Nanobody substitutions against an EF-Tu-type domain

The surface this nanobody covers consists mostly of strands from both ends of the target's chain. The target is a Paenibacillus protein containing a translation elongation factor EFTu/EF1A C-terminal domain. All structures and outcomes here are computed, with none measured in a lab.

Target: MLLLTASISYENVPFNISVKMRPSIDFGNGFSYSGIITPADKIEMFIMNKWYTVDINMFTVDEEVFGSISEMVKKGCIFKMKAGNNVVGRGRIIDFLFIQ

Starting binder: QVQLVESGGGVVQTGDSLMLSCTVSGHISGLYLVGWFRQTPRKQREFVAAITSSNGLPIYGNSVKGRFTVSRDNAKNMVYLRMNSLKPEDTAVYFCAVLARRTINLEEIEKAAYWGQGTQVTVSS

In silico complex, binder last:
């Protein structure tokens, strides 16, 4: 299980995004991993082009997957957020914790 | 420095409930876990439950899932372990610990950054 604290912004979408939406996270290796996003503040919607501090719980990142992405999961690293094949935002890692 | 103090241990009967408390003093930067571990005389230290520092995500060992609940009160710097439906096999010394490493393996014995001194829980038949 991978837990991130990150700063994220939804971009290139026609509307504001519900906090209940679950994008895929792409660390730059061409694969995407599901994430559950919890904002630090109590909000219902992410406003486009605005930065939010969030937690991202990535339950599908196991020991093998983490081994393949560990170089890209560091403080300050950038990741993409996707809906299907479309890039819908980006984030910057503030901190991480890998629990096995 | 970080200090951990457990309390709330004691002698109870099978089927009883008990709540353990851990006071976490000091400052810890970044993401970490506060974990509960238990030790019996004939076994290695066993993972019981943990809670994350950020969003309070609980994690449970298989032997206690559904019976125990871990929670926290950040205003009081407290982590709690509520133990329901206690069994004689839950008899152990219970330790609070801070796990602040970037990679944590809860199924292997690892040296935590900080440990409490432990509190005895004894469940009578």
């Amino acid at each position: 299980m991978l837990l991130l604290t990150a700063s994220i912004s939804y971009e290139n979408v026609p509307f504001n995004i519900s906090v209940k939406m679950r994008p895929s996270i792409d660390f730059g290796n061409g694969f995407s991993y599901s994430g559950i996003i919890t904002p630090a503040d109590k909000i219902e919607m992410f406003i486009m082009n605005k930065w939010y501090t969030v937690d991202i719980n990535m339950f599908t990142v196991d020991e093998e997957v983490f081994g393949s992405i560990s170089e890209m999961v560091k403080k300050g690293c950038i990741f993409k957020m996707k809906a299907g094949n479309n890039v819908v935002g980006r984030g910057r890692i503030i901190d991480f914790l890998f629990i096995q | 420095q970080v200090q951990l103090v457990e309390s709330g241990g004691g002698v109870v009967q099978t089927g009883d409930s008990l709540m353990l408390s851990c006071t976490v003093s000091g400052h810890i930067s970044g993401l970490y876990l506060v974990g509960w571990f238990r030790q019996t005389p004939r076994k290695q230290r066993e993972f019981v439950a943990a809670i994350t520092s950020s969003n309070g995500l609980p994690i449970y060992g298989n032997s206690v899932k559904g019976r125990f609940t871990v929670s926290r009160d950040n205003a009081k710097n407290m982590v709690y372990l509520r133990m329901n439906s206690l069994k004689p096999e839950d008899t152990a010394v219970y330790f609070c610990a801070v796990l602040a490493r970037r990679t944590i393996n809860l199924e292997e014995i690892e040296k935590a950054a900080y440990w409490g001194q432990g509190t005895q829980v004894t469940v009578s038949s």

Numbering is sequential along each chain, not an antibody scheme. Each candidate adds binder substitutions to the incumbent, the best design so far, and they carry forward only if it wins.

1. Q: Do S53->N and T103->V weaken or strengthen predicted binding? A: Neither; it holds steady, so the incumbent stays. In CDR3, V103 rests against target F66 and F98, which threonine only grazes, but binder L31 and T52 lose target L3. Position 53 makes no lasting contact either way.

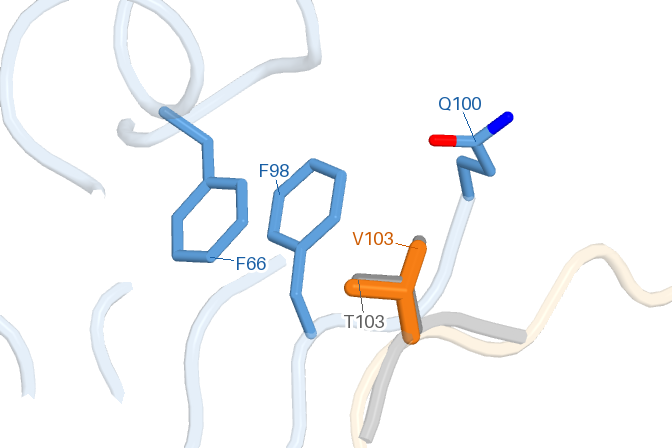
T103->V near target F66, F98 and Q100, with the old side chain gray, the new orange and the target blue. Only one of the repeated predictions is pictured each time, with dashes for its possible hydrogen bonds; a bond that most other predictions lack is treated as absent in the text.

2. Q: Will Y32->E and S54->A let the binder engage more strongly? A: No, far less strongly by prediction, with no reliable placement. Y32 in CDR1 only brushes target L97, while S54 in CDR2 hydrogen-bonds to target D55 through a hydroxyl that alanine lacks. Either change could be responsible.

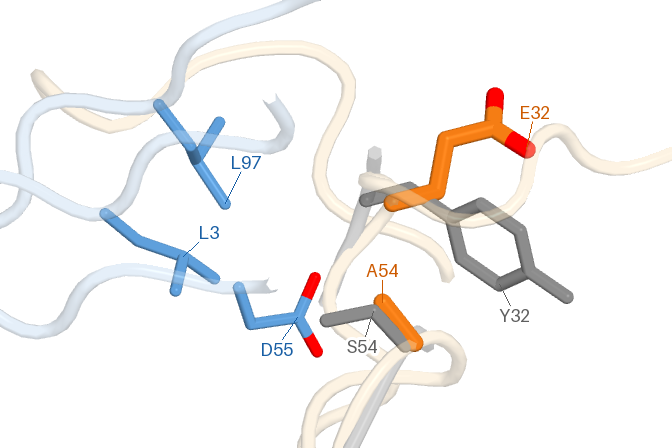
Y32->E and S54->A laid onto the incumbent's pose, near target L3, D55 and L97.

3. Q: Is the G30->H, N55->K, R101->I candidate affinity-enhancing, affinity-reducing or neutral? A: Affinity-reducing, as modelled. Binder K55 keeps asparagine's contact with target D55, adds a backbone hydrogen bond there and reaches target T38, P39 and A40. Positions 30 and 101 stay peripheral, so the contacts leave the decline unexplained.

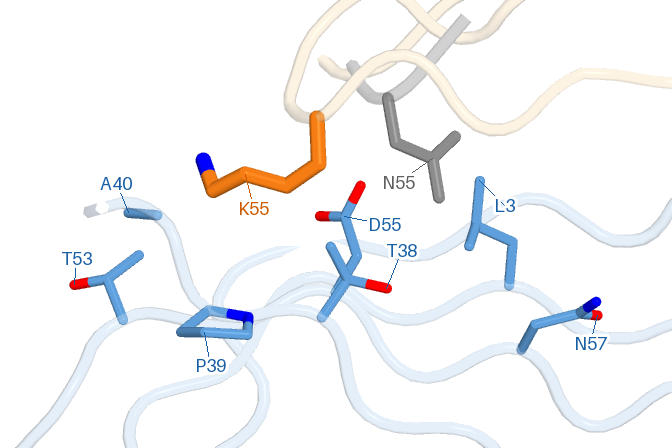
N55->K near target T38, P39, A40 and D55.

4. Q: Following L33->W and I104->F, how does the binder compare with the incumbent? A: It is predicted to bind far worse, and its pose is uncertain. Binder L33 lies against target I99, and I104 pairs its backbone with target F98 and Q100. Bulky rings may crowd this strand pairing.

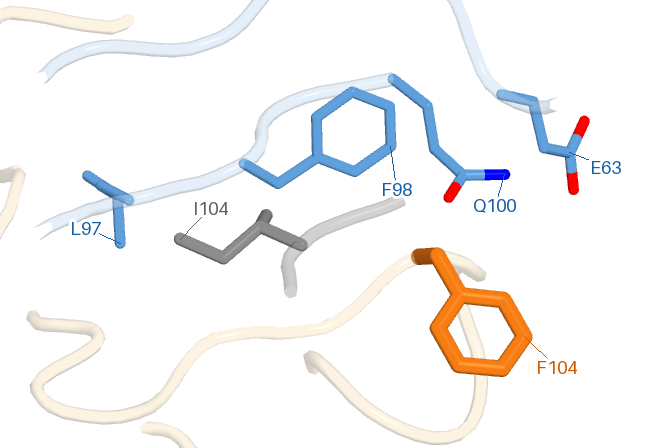
I104->F laid onto the incumbent's pose, near target L97, F98 and Q100.

5. Q: Do R101->N and L106->A weaken or strengthen binding? A: They weaken predicted binding greatly, leaving no dependable pose. Binder R101 only skims target L97, whereas L106 covers target I99 and bonds backbone to backbone with Q100. Alanine's small nonpolar surface is a plausible, unproven cause.

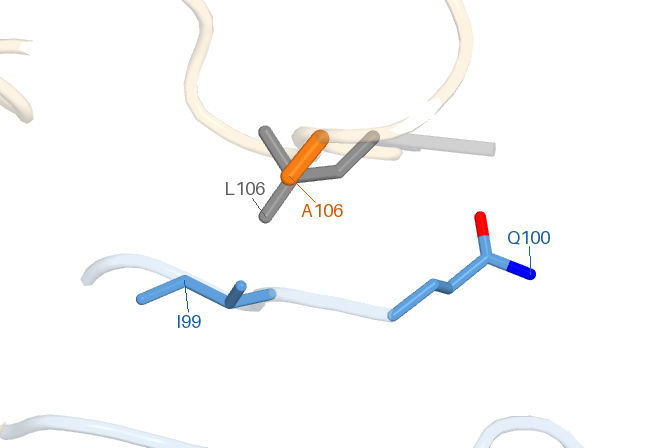
L106->A near target I99 and Q100.

6. Q: Will L31->M, T52->V and T103->V let the binder engage more strongly? A: Yes, the prediction is stronger, and all three carry forward. M31 retains leucine's contacts with target L3, D95, F96 and L97, including the backbone hydrogen bond to D95. V52 stays against target L3, and V103 meets F66 and F98. Replacing threonine hydroxyls with methyls plausibly suits these nonpolar neighbours, though V103 brings no net gain in candidate 1.

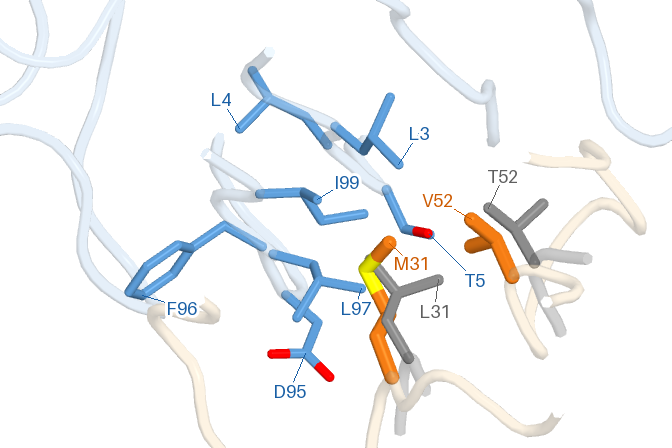
L31->M and T52->V near target L3, D95, F96 and L97.

7. Q: Is the M31->I, N105->S candidate affinity-enhancing, affinity-reducing or neutral? A: Sharply affinity-reducing in the prediction, without a trustworthy pose. Isoleucine branches next to the backbone and may fit poorly among target L3, F96 and L97. Serine also shortens the side chain that touches target Q100.

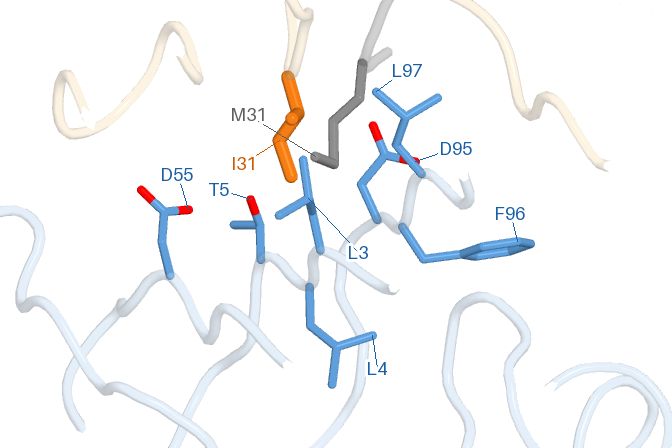
M31->I near target L3, D95, F96 and L97.

8. Q: Following L33->I and N105->H, how does the binder compare? A: It is expected to bind worse. L33 sits against target L97 and I99, but I33 hardly reaches them, while H105 preserves asparagine's contact with target Q100. Leucine's shape therefore seems to matter.

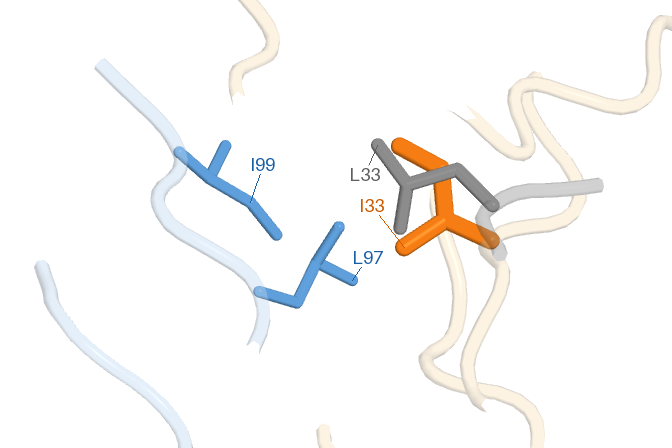
L33->I near target L97 and I99.

9. Q: Do N55->A and L57->V weaken or strengthen binding? A: They weaken it, by prediction. Binder A55 touches target D55 but loses asparagine's hydrogen bond to target N57. The shorter binder V57 trades target L3 and F59 for M1, probably covering less nonpolar surface.

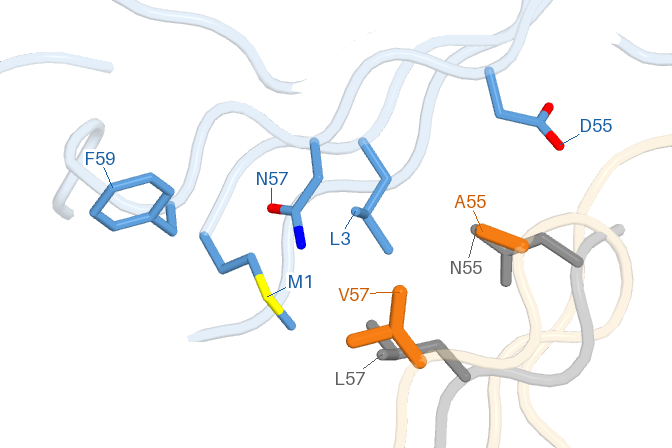
N55->A and L57->V near target M1, L3, D55, N57 and F59.

10. Q: Will G30->F and M31->Y let the binder engage more strongly? A: No, predicted binding is far weaker and the placement unreliable. G30 just grazes target D95, and M31 nestles among target L3, F96 and L97. Adjacent rings may be too bulky here.

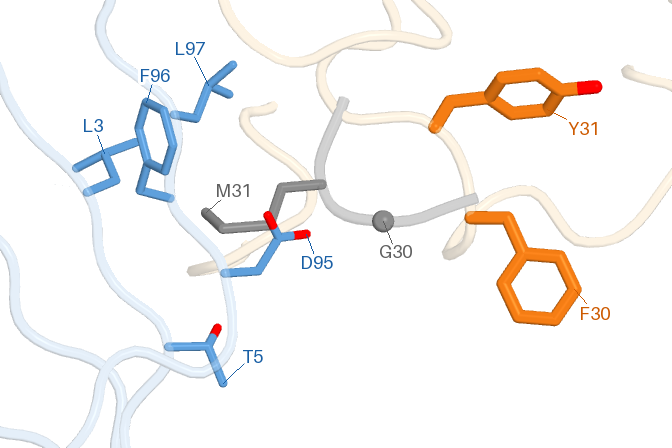
G30->F and M31->Y laid onto the incumbent's pose, near target L3, D95, F96 and L97.

11. Q: Is the L99->F, R101->N candidate affinity-enhancing, affinity-reducing or neutral? A: Affinity-enhancing, as computed, and both carry forward. Binder position 99 stays off the target, position 101 still only skims target L97, and L106 even loses target I99 and Q100. Contacts do not explain the gain; CDR3's own shape might. N101's presence here casts further suspicion on L106->A in candidate 5.

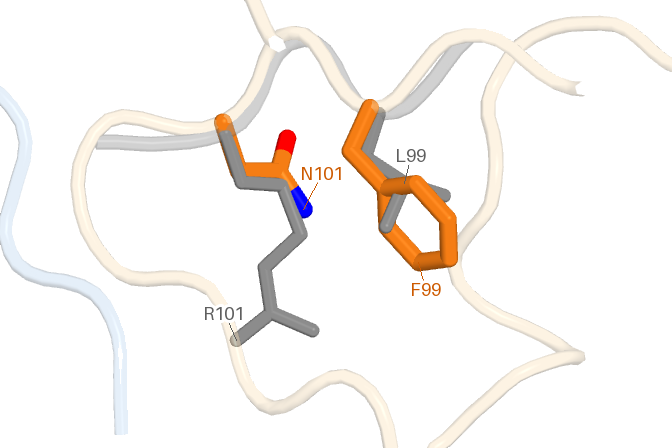
L99->F and R101->N, with no target residue close enough to draw.

12. Q: Following M31->N and S54->N, how does the binder compare? A: It is predicted to bind worse. N31 keeps target L97 but gives up L3, F96 and the hydrogen bond to D95, suggesting that a short polar side chain suits this site poorly. Position 54 remains marginal.

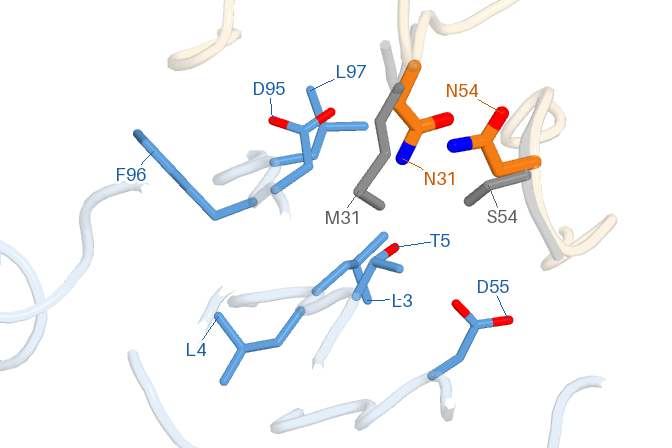
M31->N and S54->N near target L3, T5, D95, F96 and L97.

13. Q: Do S54->P and R102->K weaken or strengthen binding? A: They strengthen predicted binding, and both carry forward. K102 keeps the salt bridge to target D95, the F96 contact and the backbone pairing with F98. It loses arginine's hydrogen bond to F96 but also its closeness to target K75, possibly easing repulsion. P54 has no lasting target contact, while binder L106 regains target I99 and Q100.

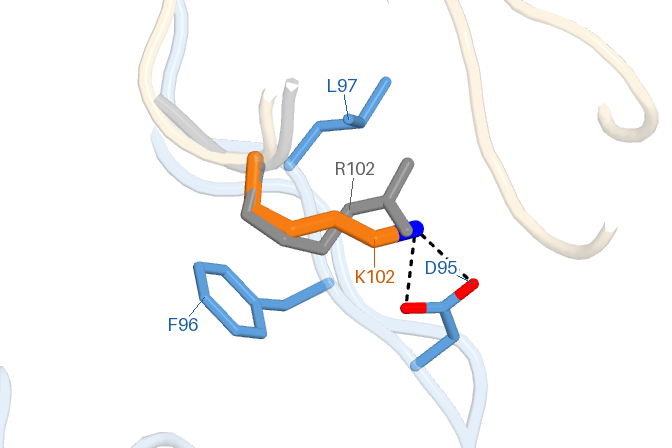
R102->K near target D95, F96 and L97.

14. Q: Will G30->R and N55->I let the binder engage more strongly? A: No, far less strongly, as modelled. R30 reaches target T5, and binder I55 adds target L3, but binder L57 loses target F59 and I104 loses target I99. A nonpolar side chain may also sit poorly against charged target D55.

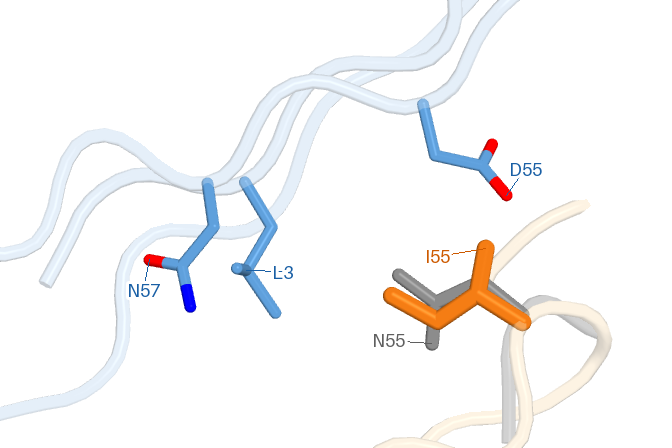
N55->I near target L3, D55 and N57.

15. Q: Is the M31->Y, N55->K, I59->V candidate affinity-enhancing, affinity-reducing or neutral? A: Strongly affinity-reducing, by prediction. Y31 adds hydrogen bonds to target L4, T5 and D55, and binder K55 forms a salt bridge with D55. However, binder V59 loses isoleucine's hold on target M1 and I99, and L106 unpairs from target Q100. The new bonds apparently cannot compensate.

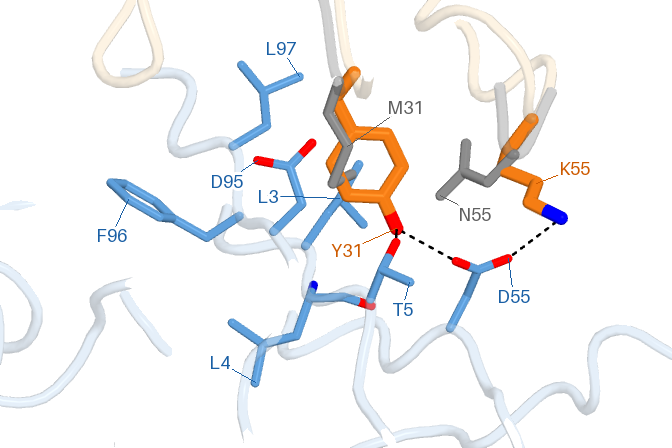
M31->Y and N55->K near target L4, T5, D55 and D95.

16. Q: Following N101->R and N105->Y, how does the binder compare? A: It is predicted to bind comparably, so the incumbent stays. Y105 keeps target Q100, reaches F98 and hydrogen-bonds to E63, while position 101 remains peripheral. The substitutions may offset each other, or both may matter little.

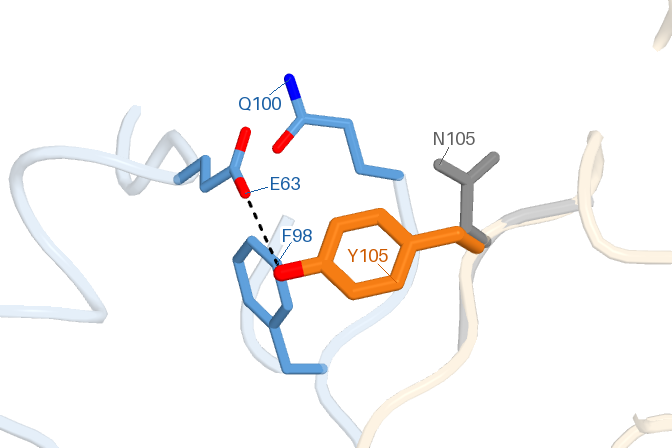
N105->Y near target E63, F98 and Q100.

17. Q: Do M31->F and K102->L weaken or strengthen binding? A: They weaken predicted binding greatly. Uncharged L102 keeps the backbone pairing with target F98 but forfeits the salt bridge to D95. F31 spreads onto target L4 and T5 while binder L106 unpairs from target Q100, as with Y31, hinting that a ring here shifts the binder.

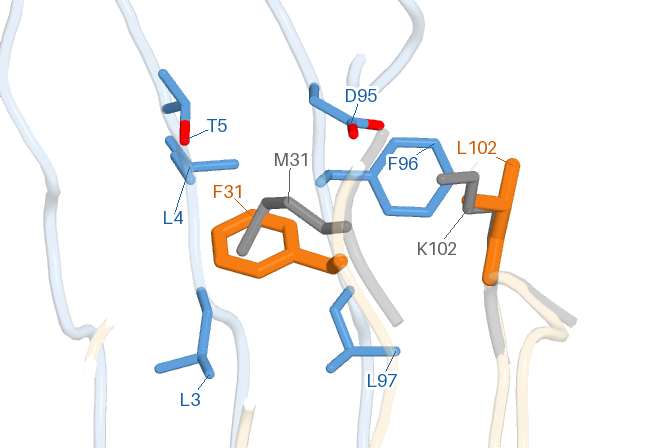
M31->F and K102->L near target L4, T5, D95 and F96.

18. Q: Will Y32->W, L57->M and N105->W let the binder engage more strongly? A: No, less strongly in the prediction. W32, like tyrosine, only brushes target L97, and W105 adds target E63 and F98. Binder M57 exchanges target F59 for M1, as V57 does, which may be the cost.

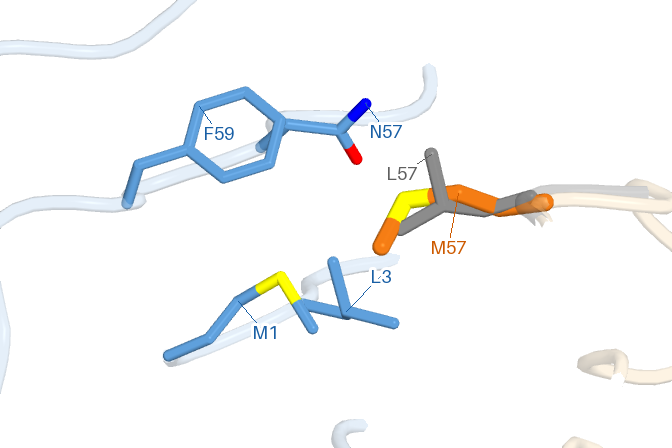
L57->M near target M1, L3 and F59.

The best design is candidate 13, carrying L31->M, T52->V, S54->P, L99->F, R101->N, R102->K and T103->V. It is predicted to bind far better than the starting binder, with a confidently modelled interface.

Final binder: QVQLVESGGGVVQTGDSLMLSCTVSGHISGMYLVGWFRQTPRKQREFVAAIVSPNGLPIYGNSVKGRFTVSRDNAKNMVYLRMNSLKPEDTAVYFCAVFANKVINLEEIEKAAYWGQGTQVTVSS

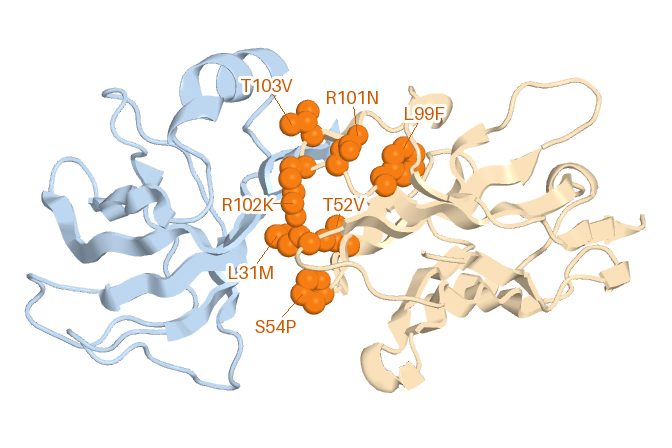
The final complex, target pale blue and binder pale orange, with side chains changed from the start as orange spheres.

The predictions favor a CDR3 whose backbone at 102, 104 and 106 pairs with target F98 and Q100. They favor lysine at 102 facing target D95, valine at 103 against target F66 and F98, and I104 and L106 covering target I99. In CDR1, they favor flexible, nonpolar M31 among target L3, F96 and L97, with L33 against target I99. In CDR2, V52, L57 and I59 cover the nonpolar patch of target M1, L3, F59 and I99, while neutral, polar N55 borders target D55.

Because substitutions come in groups, blame for any single one is tentative. Still, the predictions discourage replacing G30, putting rings, isoleucine or asparagine at 31, removing the charge at 102, and reshaping binder L33, L57, I59, I104 or L106. Extra contacts at the edges do not by themselves bring better predicted binding.